Designing a minibinder against Cas2

The target is the CRISPR-associated endoribonuclease Cas2 from Paenibacillaceae, a member of the protein family that helps bacteria acquire new CRISPR spacers.

Its sequence is: MPGRRYYLVCYDIMEPRRWRQCYKLLHGYGERIQYSIFKCRLTEKQLAELRWKLVKVLNRDEDRLLITPIHPDDLSRIFLLNMPDITEDSQDSFVLV

The binder has 66 residues and starts as: SRSWRTWLFLFRILLRSLKRNPEFIRSEEGRAVIREHIAVLRSFANGENGEEFRRLAREYEALLNQ

A model of the two together, with the target as the first chain:
Amino acid sequence: MPGRRYYLVCYDIMEPRRWRQCYKLLHGYGERIQYSIFKCRLTEKQLAELRWKLVKVLNRDEDRLLITPIHPDDLSRIFLLNMPDITEDSQDSFVLV
Amino acid sequence: SRSWRTWLFLFRILLRSLKRNPEFIRSEEGRAVIREHIAVLRSFANGENGEEFRRLAREYEALLNQ
Repeated sequence: MPGRRYYLVCYDIMEPRRWRQCYKLLHGYGERIQYSIFKCRLTEKQLAELRWKLVKVLNRDEDRLLITPIHPDDLSRIFLLNMPDITEDSQDSFVLV
Repeated sequence: SRSWRTWLFLFRILLRSLKRNPEFIRSEEGRAVIREHIAVLRSFANGENGEEFRRLAREYEALLNQ
């Protein structure tokens, strides 16, 4: 069976209509875990399909896109990025030296 | 600005995570992923805190040299 891996899809999209298009598209592949970050569990074929669809929507001059594999054990660090008060209770988000 | 702080923390987390998996870093897939990280880091190079993004990009580039 084709292997499936966890990916983060991180985006920064300037134009609201393109943002909404990407959001709707990503909702078909995974789940939002933070503002502009989706967690997706994909085969290589699904990854290629998703990348192709996102590139068709994005403006290369204005928008940013990062698709990266991530081990599930590292997901907790990502959840902490947008929780301002959690950093006082968790040193990991600020102490990544 | 609004997003560069988030991206900076993200890239620092991902760098540490990548360093824990040297077999992936040496693979063709891992190297392609690292090059994509570098491209995004470079897109921040002329904006706010650009020096730190350039420094971080050089750390990612070093992964490609091992």

The site on the target spans strands carrying Cys10, Ile37, Leu66, Thr68 and Pro69, a helix carrying Asp74, Arg77 and Ile78, and nearby loops. The strands also bear the charges of Arg5, Asp12 and Arg64. All structures and outcomes here come from computation, and none from measured binding. Each variant is made from, and compared with, the best design so far, which we call the working design.

We begin with p.Phe44Tyr, which is predicted to bind far worse. Phe44, in the binder's third helix, lies against target Arg64. Tyrosine adds only a hydroxyl, yet no reliable bound structure emerges, so we cannot see what that group disturbs.

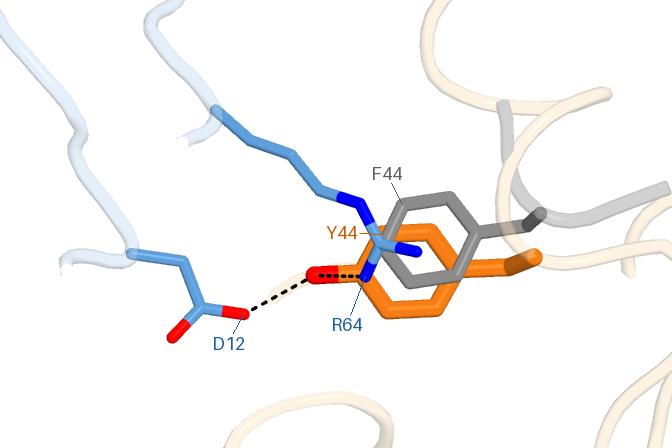
Binder p.Phe44Tyr near target Asp12 and Arg64, with the old side chain gray, the new one orange and target residues blue. In every panel, a dashed line is a polar contact in that particular model; the discussion ignores those that don't recur across predictions.

With p.Phe11Ile, the modelled interface deteriorates sharply. Phe11, in the first helix, rests on target Leu66, and the variant cannot be placed with confidence. Isoleucine is still hydrophobic, but its branch next to the backbone may fit poorly here.

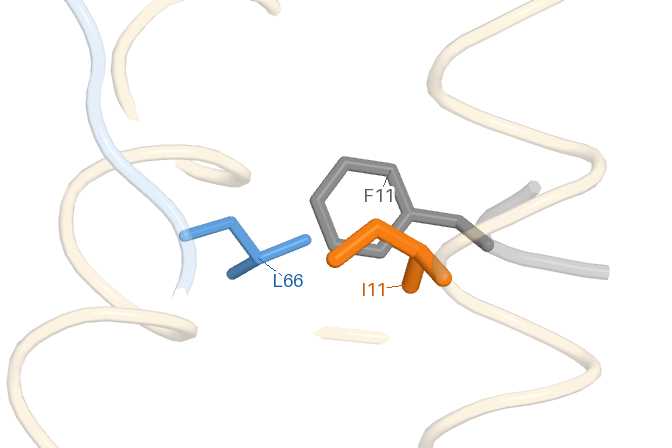
Binder p.Phe11Ile near target Leu66.

The mutation p.Phe44Glu is computed to be very unfavorable. Glutamate could in principle pair with target Arg64, but the binding arrangement becomes uncertain. An opposite charge seems a poor substitute for the ring's packing.

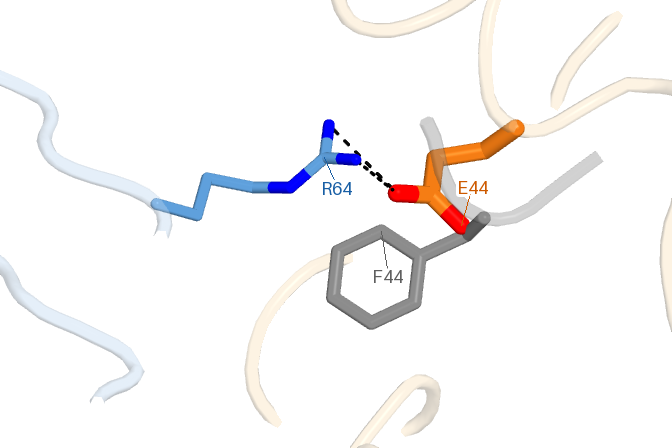
Binder p.Phe44Glu near target Arg64.

For p.Phe24His, the predicted effect is negative. Phe24, in the second helix, sits against target Pro69, whereas histidine only grazes it. The smaller, more polar ring apparently gives up packing without gaining a partner.

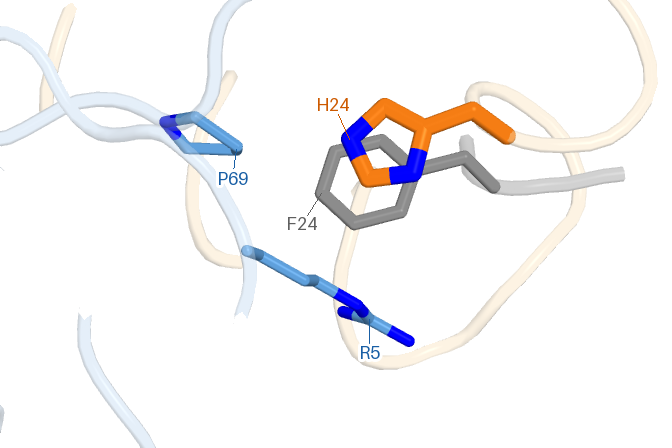
Binder p.Phe24His near target Arg5 and Pro69.

The pair p.Glu29Asp + p.His37Tyr is predicted to bind much worse. Both are in the third helix, where Glu29 forms a salt bridge with target Arg5, and His37 contacts target Leu66 and hydrogen-bonds to Thr68. A shorter acid or a larger ring could upset these interactions, but without a dependable structure we cannot say which matters.

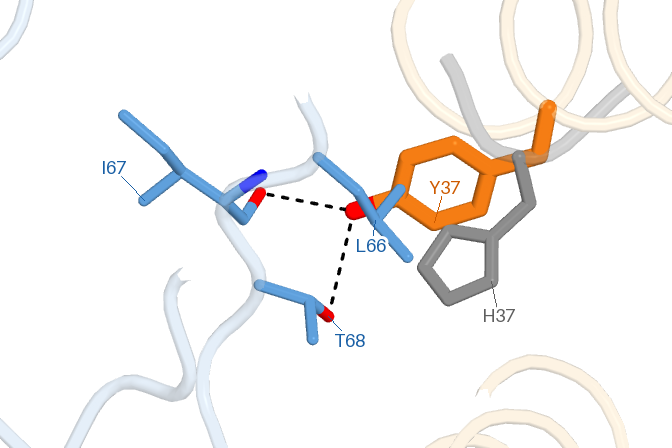
Binder p.His37Tyr near target Leu66, Ile67 and Thr68.

With p.Phe11Leu + p.Phe24Asp, the modelled interface improves greatly. Leu11 has less contact with target Leu66 than the ring did. Asp24 stays against target Pro69 and adds a salt bridge to target Arg5, while binder Glu29 loses its own. Binder Val33 also reaches target Thr68, and binder Arg5 pairs with target Glu88. Packing combined with charge pairing at position 24 is a plausible explanation, though neither mutation is tested alone. Both enter the working design.

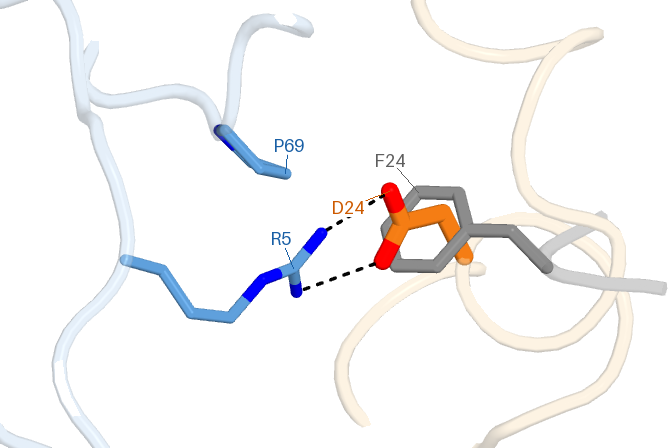
Binder p.Phe24Asp near target Arg5 and Pro69.

Next, p.Ser43Asp is computed to be unfavorable. Ser43, in the third helix, hydrogen-bonds to target Arg64. Aspartate has a suitable charge but hardly meets the arginine in this model, so a bond is lost without replacement. The bridge to target Glu88 goes too.

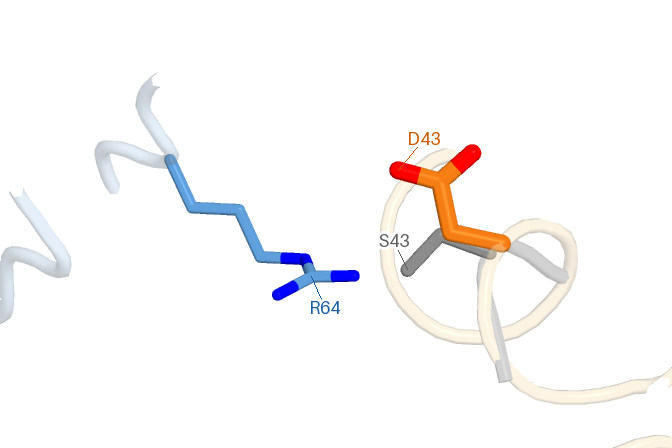
Binder p.Ser43Asp near target Arg64.

The predicted effect of p.Val40Phe is strongly negative. Val40, in the same helix, only brushes target Arg64, and phenylalanine presses against both Arg64 and Leu66. However, binder Asp24 loses target Pro69, binder Val33 loses target Thr68, and the Glu88 bridge disappears. The extra bulk may wedge other parts of the binder away.

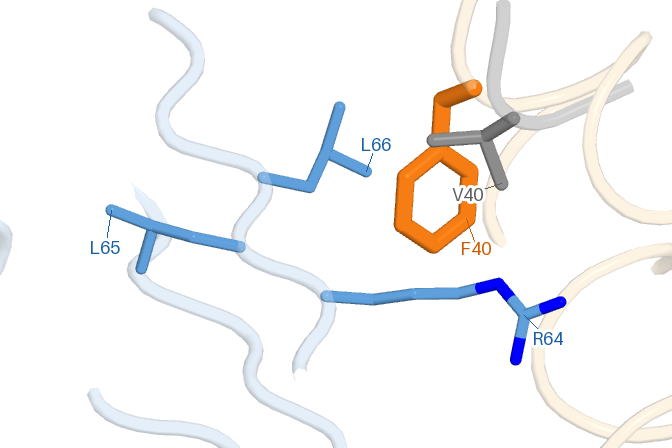
Binder p.Val40Phe near target Arg64, Leu65 and Leu66.

The variant p.Leu14Ile + p.Phe44Arg is predicted to bind far worse. In the first helix, Ile14 keeps leucine's contact with target Thr68 and adds Leu8 and Leu66. Arg44, though, puts a positive charge beside target Arg64, and binder Arg20 comes near target Arg77. Repulsion may outweigh the added packing, but the two mutations cannot be separated.

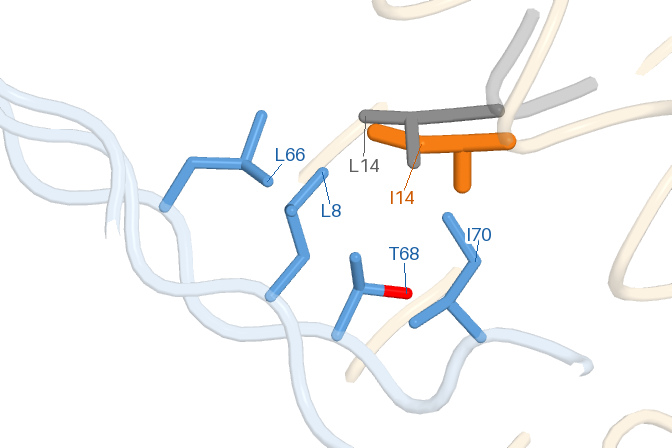
Binder p.Leu14Ile near target Leu8, Leu66, Thr68 and Ile70.

With p.Phe9Glu + p.Leu10Ile, the modelled interface is about as good as before. In the first helix, Glu9 retains the ring's contact with target Leu81 but not Leu80, while Ile10, like leucine, meets target Cys10 and Leu81. Binder Thr6 loses Leu81. With much of the packing preserved, the pair seems tolerated, but it is not carried forward.

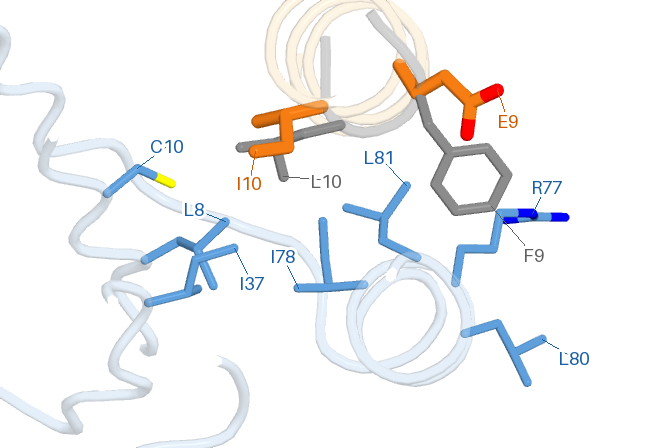
Binder p.Phe9Glu + p.Leu10Ile near target Cys10, Ile37, Leu80 and Leu81.

The mutation p.Arg2Met is computed to be favorable. Arg2, in the binder's opening loop, has no lasting partner on the target. Met2 settles against target Ile37, and its backbone hydrogen-bonds to target Asp12. A flexible hydrophobic side chain probably helps anchor this end, despite lost contacts with target Glu88 and Leu80. Met2 joins the working design.

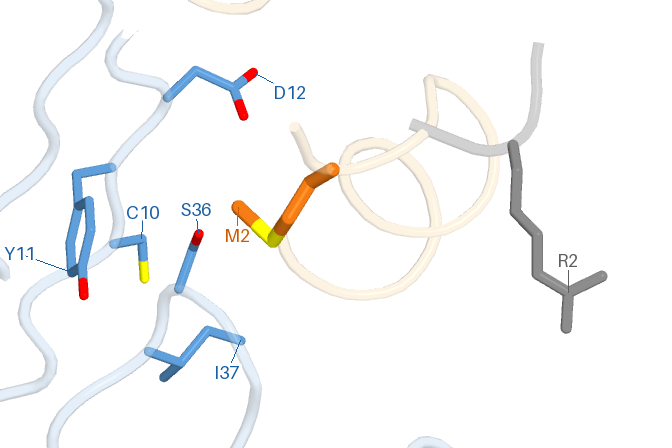
Binder p.Arg2Met near target Asp12, Ser36 and Ile37, with the old binder laid onto the new pose.

For p.Leu14Asn + p.Phe44Ser, the modelled interface deteriorates badly. Leu14 touches target Thr68 and Ile70, whereas asparagine hydrogen-bonds to Thr68 but leaves Ile70. Ser44 gives up target Arg64 altogether. The binder shifts, and its Ser17 trades hydrogen bonds to target His71 and Asp74 for one to the Pro69 backbone. Removing two hydrophobic supports together plausibly unseats it.

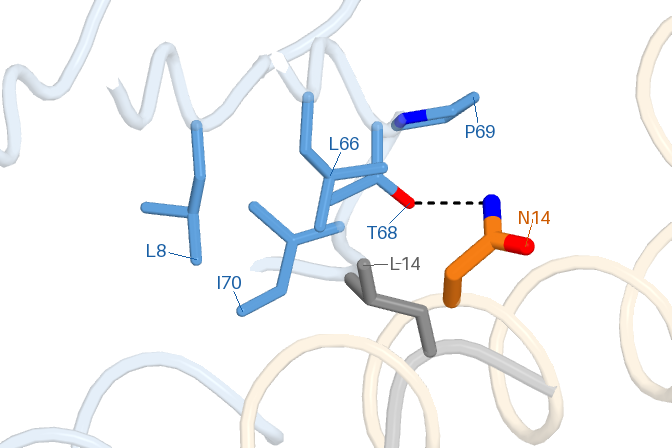
Binder p.Leu14Asn near target Leu66, Thr68 and Ile70.

The variant p.Arg16Glu is predicted to bind better. Arg16, in the first helix, lies against target Arg77, positive beside positive. Glutamate has little contact with Arg77 and forms no salt bridge, so the gain probably reflects relief of repulsion. Binder Leu10 also reaches target Ile37. We keep Glu16 in the working design.

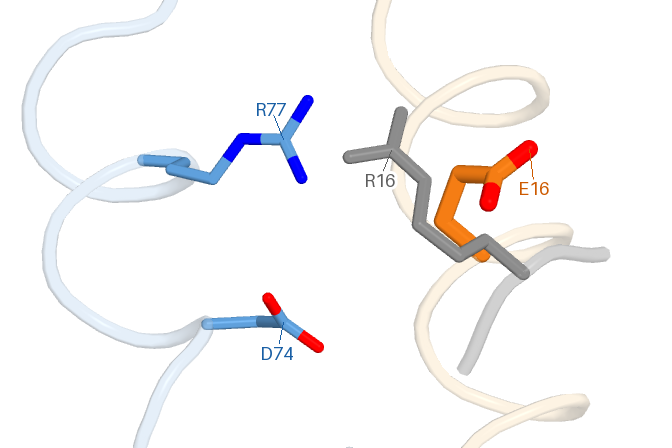
Binder p.Arg16Glu near target Asp74 and Arg77.

On this background, p.Ser43Asp leaves predicted binding essentially unchanged. This time aspartate replaces serine's hydrogen bond with a salt bridge to target Arg64, and binder Val40 moves against that arginine. One polar link seems simply to stand in for another, and Ser43 stays.

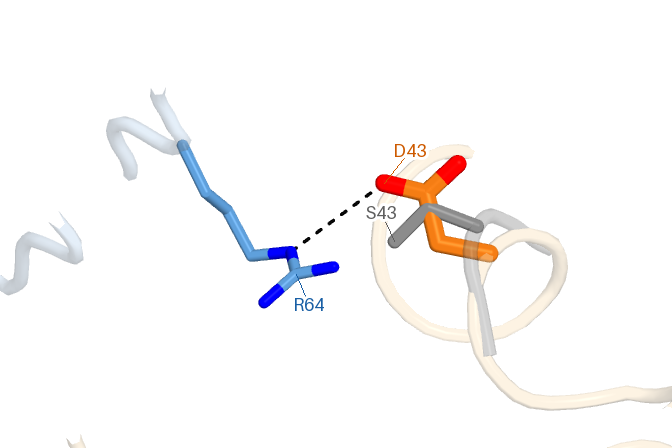
Binder p.Ser43Asp near target Arg64.

The predicted effect of p.Asn21His + p.Ser43Asp is negative. Asn21, in the loop after the first helix, scarcely reaches target Arg5, while histidine leans on target His71. Asp43 again makes little contact with target Arg64. Binder Asp24 and Glu29 gain polar links, but hydrogen bonds from binder Thr6 to target Asn82 and binder Trp7 to target Asp12 are lost, which may cost more.

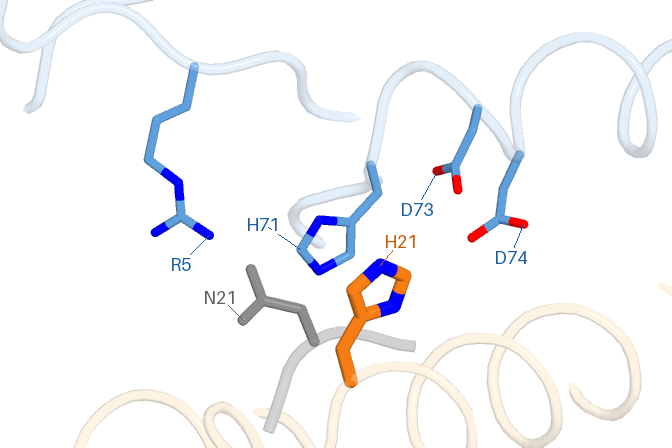
Binder p.Asn21His near target Arg5, His71 and Asp74.

The combination p.Met2Tyr + p.Asp24Ser is computed to be highly unfavorable. Tyr2 keeps methionine's packing on target Ser36 and Ile37, and hydrogen-bonds to the Ser36 backbone, but the bond to Asp12 is gone. Ser24 loses both the salt bridge to target Arg5 and the contact with Pro69. Those losses are a likely cause, although tyrosine may contribute.

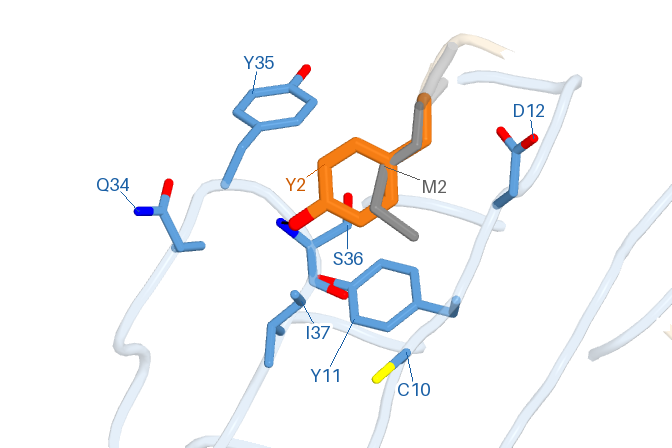
Binder p.Met2Tyr near target Asp12, Ser36 and Ile37.

With p.Arg20Thr, the modelled interface deteriorates severely. Arg20, late in the first helix, lies along target His71 and forms a salt bridge with Asp74. Threonine holds neither, and the hydrogen bonds from binder Thr6 and Trp7 vanish too. Arginine's reach and charge pairing appear to outweigh its closeness to target Arg77.

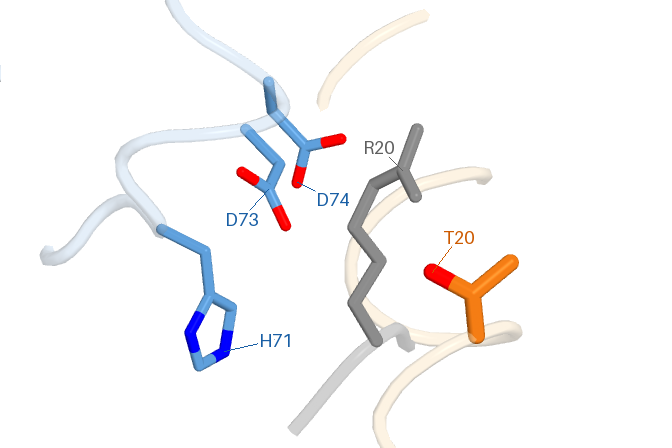
Binder p.Arg20Thr near target His71, Asp73 and Asp74.

Alone, p.Asn21His is predicted to bind worse. Histidine again exchanges a faint contact with target Arg5 for packing on His71. Once more, binder Thr6 and Trp7 lose their hydrogen bonds, and binder Met2 also leaves target Ser36. A gain at one end of the first helix seems to loosen the other, and this mutation could account for the earlier decline with Asp43.

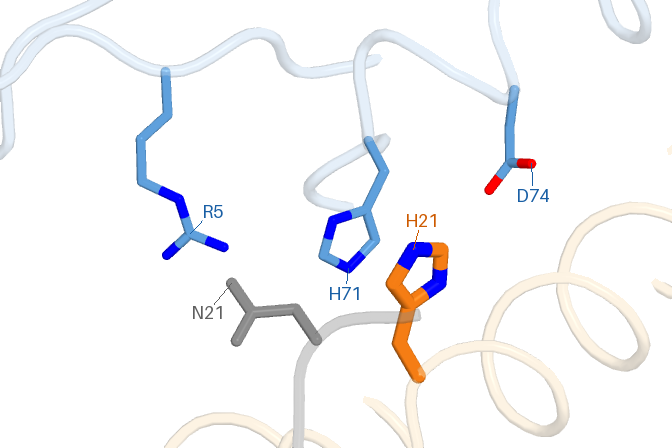
Binder p.Asn21His near target Arg5, His71 and Asp74.

The best design overall carries p.Arg2Met + p.Phe11Leu + p.Arg16Glu + p.Phe24Asp. It is predicted to bind far better than the starting design, with a confidently modelled interface.

Its sequence is: SMSWRTWLFLLRILLESLKRNPEDIRSEEGRAVIREHIAVLRSFANGENGEEFRRLAREYEALLNQ

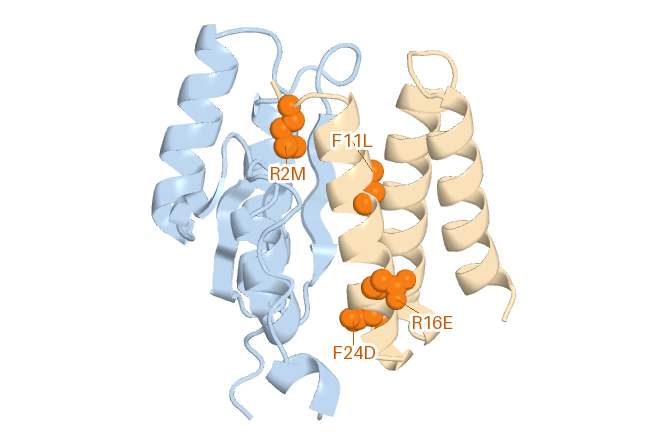
The whole final complex, with the target pale blue, the binder pale orange and side chains that differ from the start as orange spheres.

What, then, does this target want? The predictions favor a hydrophobic center, with binder Trp7, Leu10, Ile13 and Leu14 covering the target from Cys10 and Leu66 across to Ile70 and Ile78, and Met2 extending that cover to Ile37. In the binder's third helix, Val33 and His37 meet target Thr68, and Phe44 lies against target Arg64. Some of these positions are never varied, so their roles rest on the modelled contacts alone.

Around that center, the predictions favor well-placed polar groups: binder Ser17 and Arg20 facing target Asp74, glutamate rather than arginine at position 16 near target Arg77, and Asp24 facing target Arg5, in company with Leu11. They also favor preserving the hydrogen bonds from binder Thr6 and Trp7 to target Asn82 and Asp12.

They argue against isoleucine at binder position 11, histidine at 21, a bulky ring at 40 and the replacements tried for Phe44, while aspartate at 43 is neutral at best. Above all, they favor new contacts that leave the existing ones in place.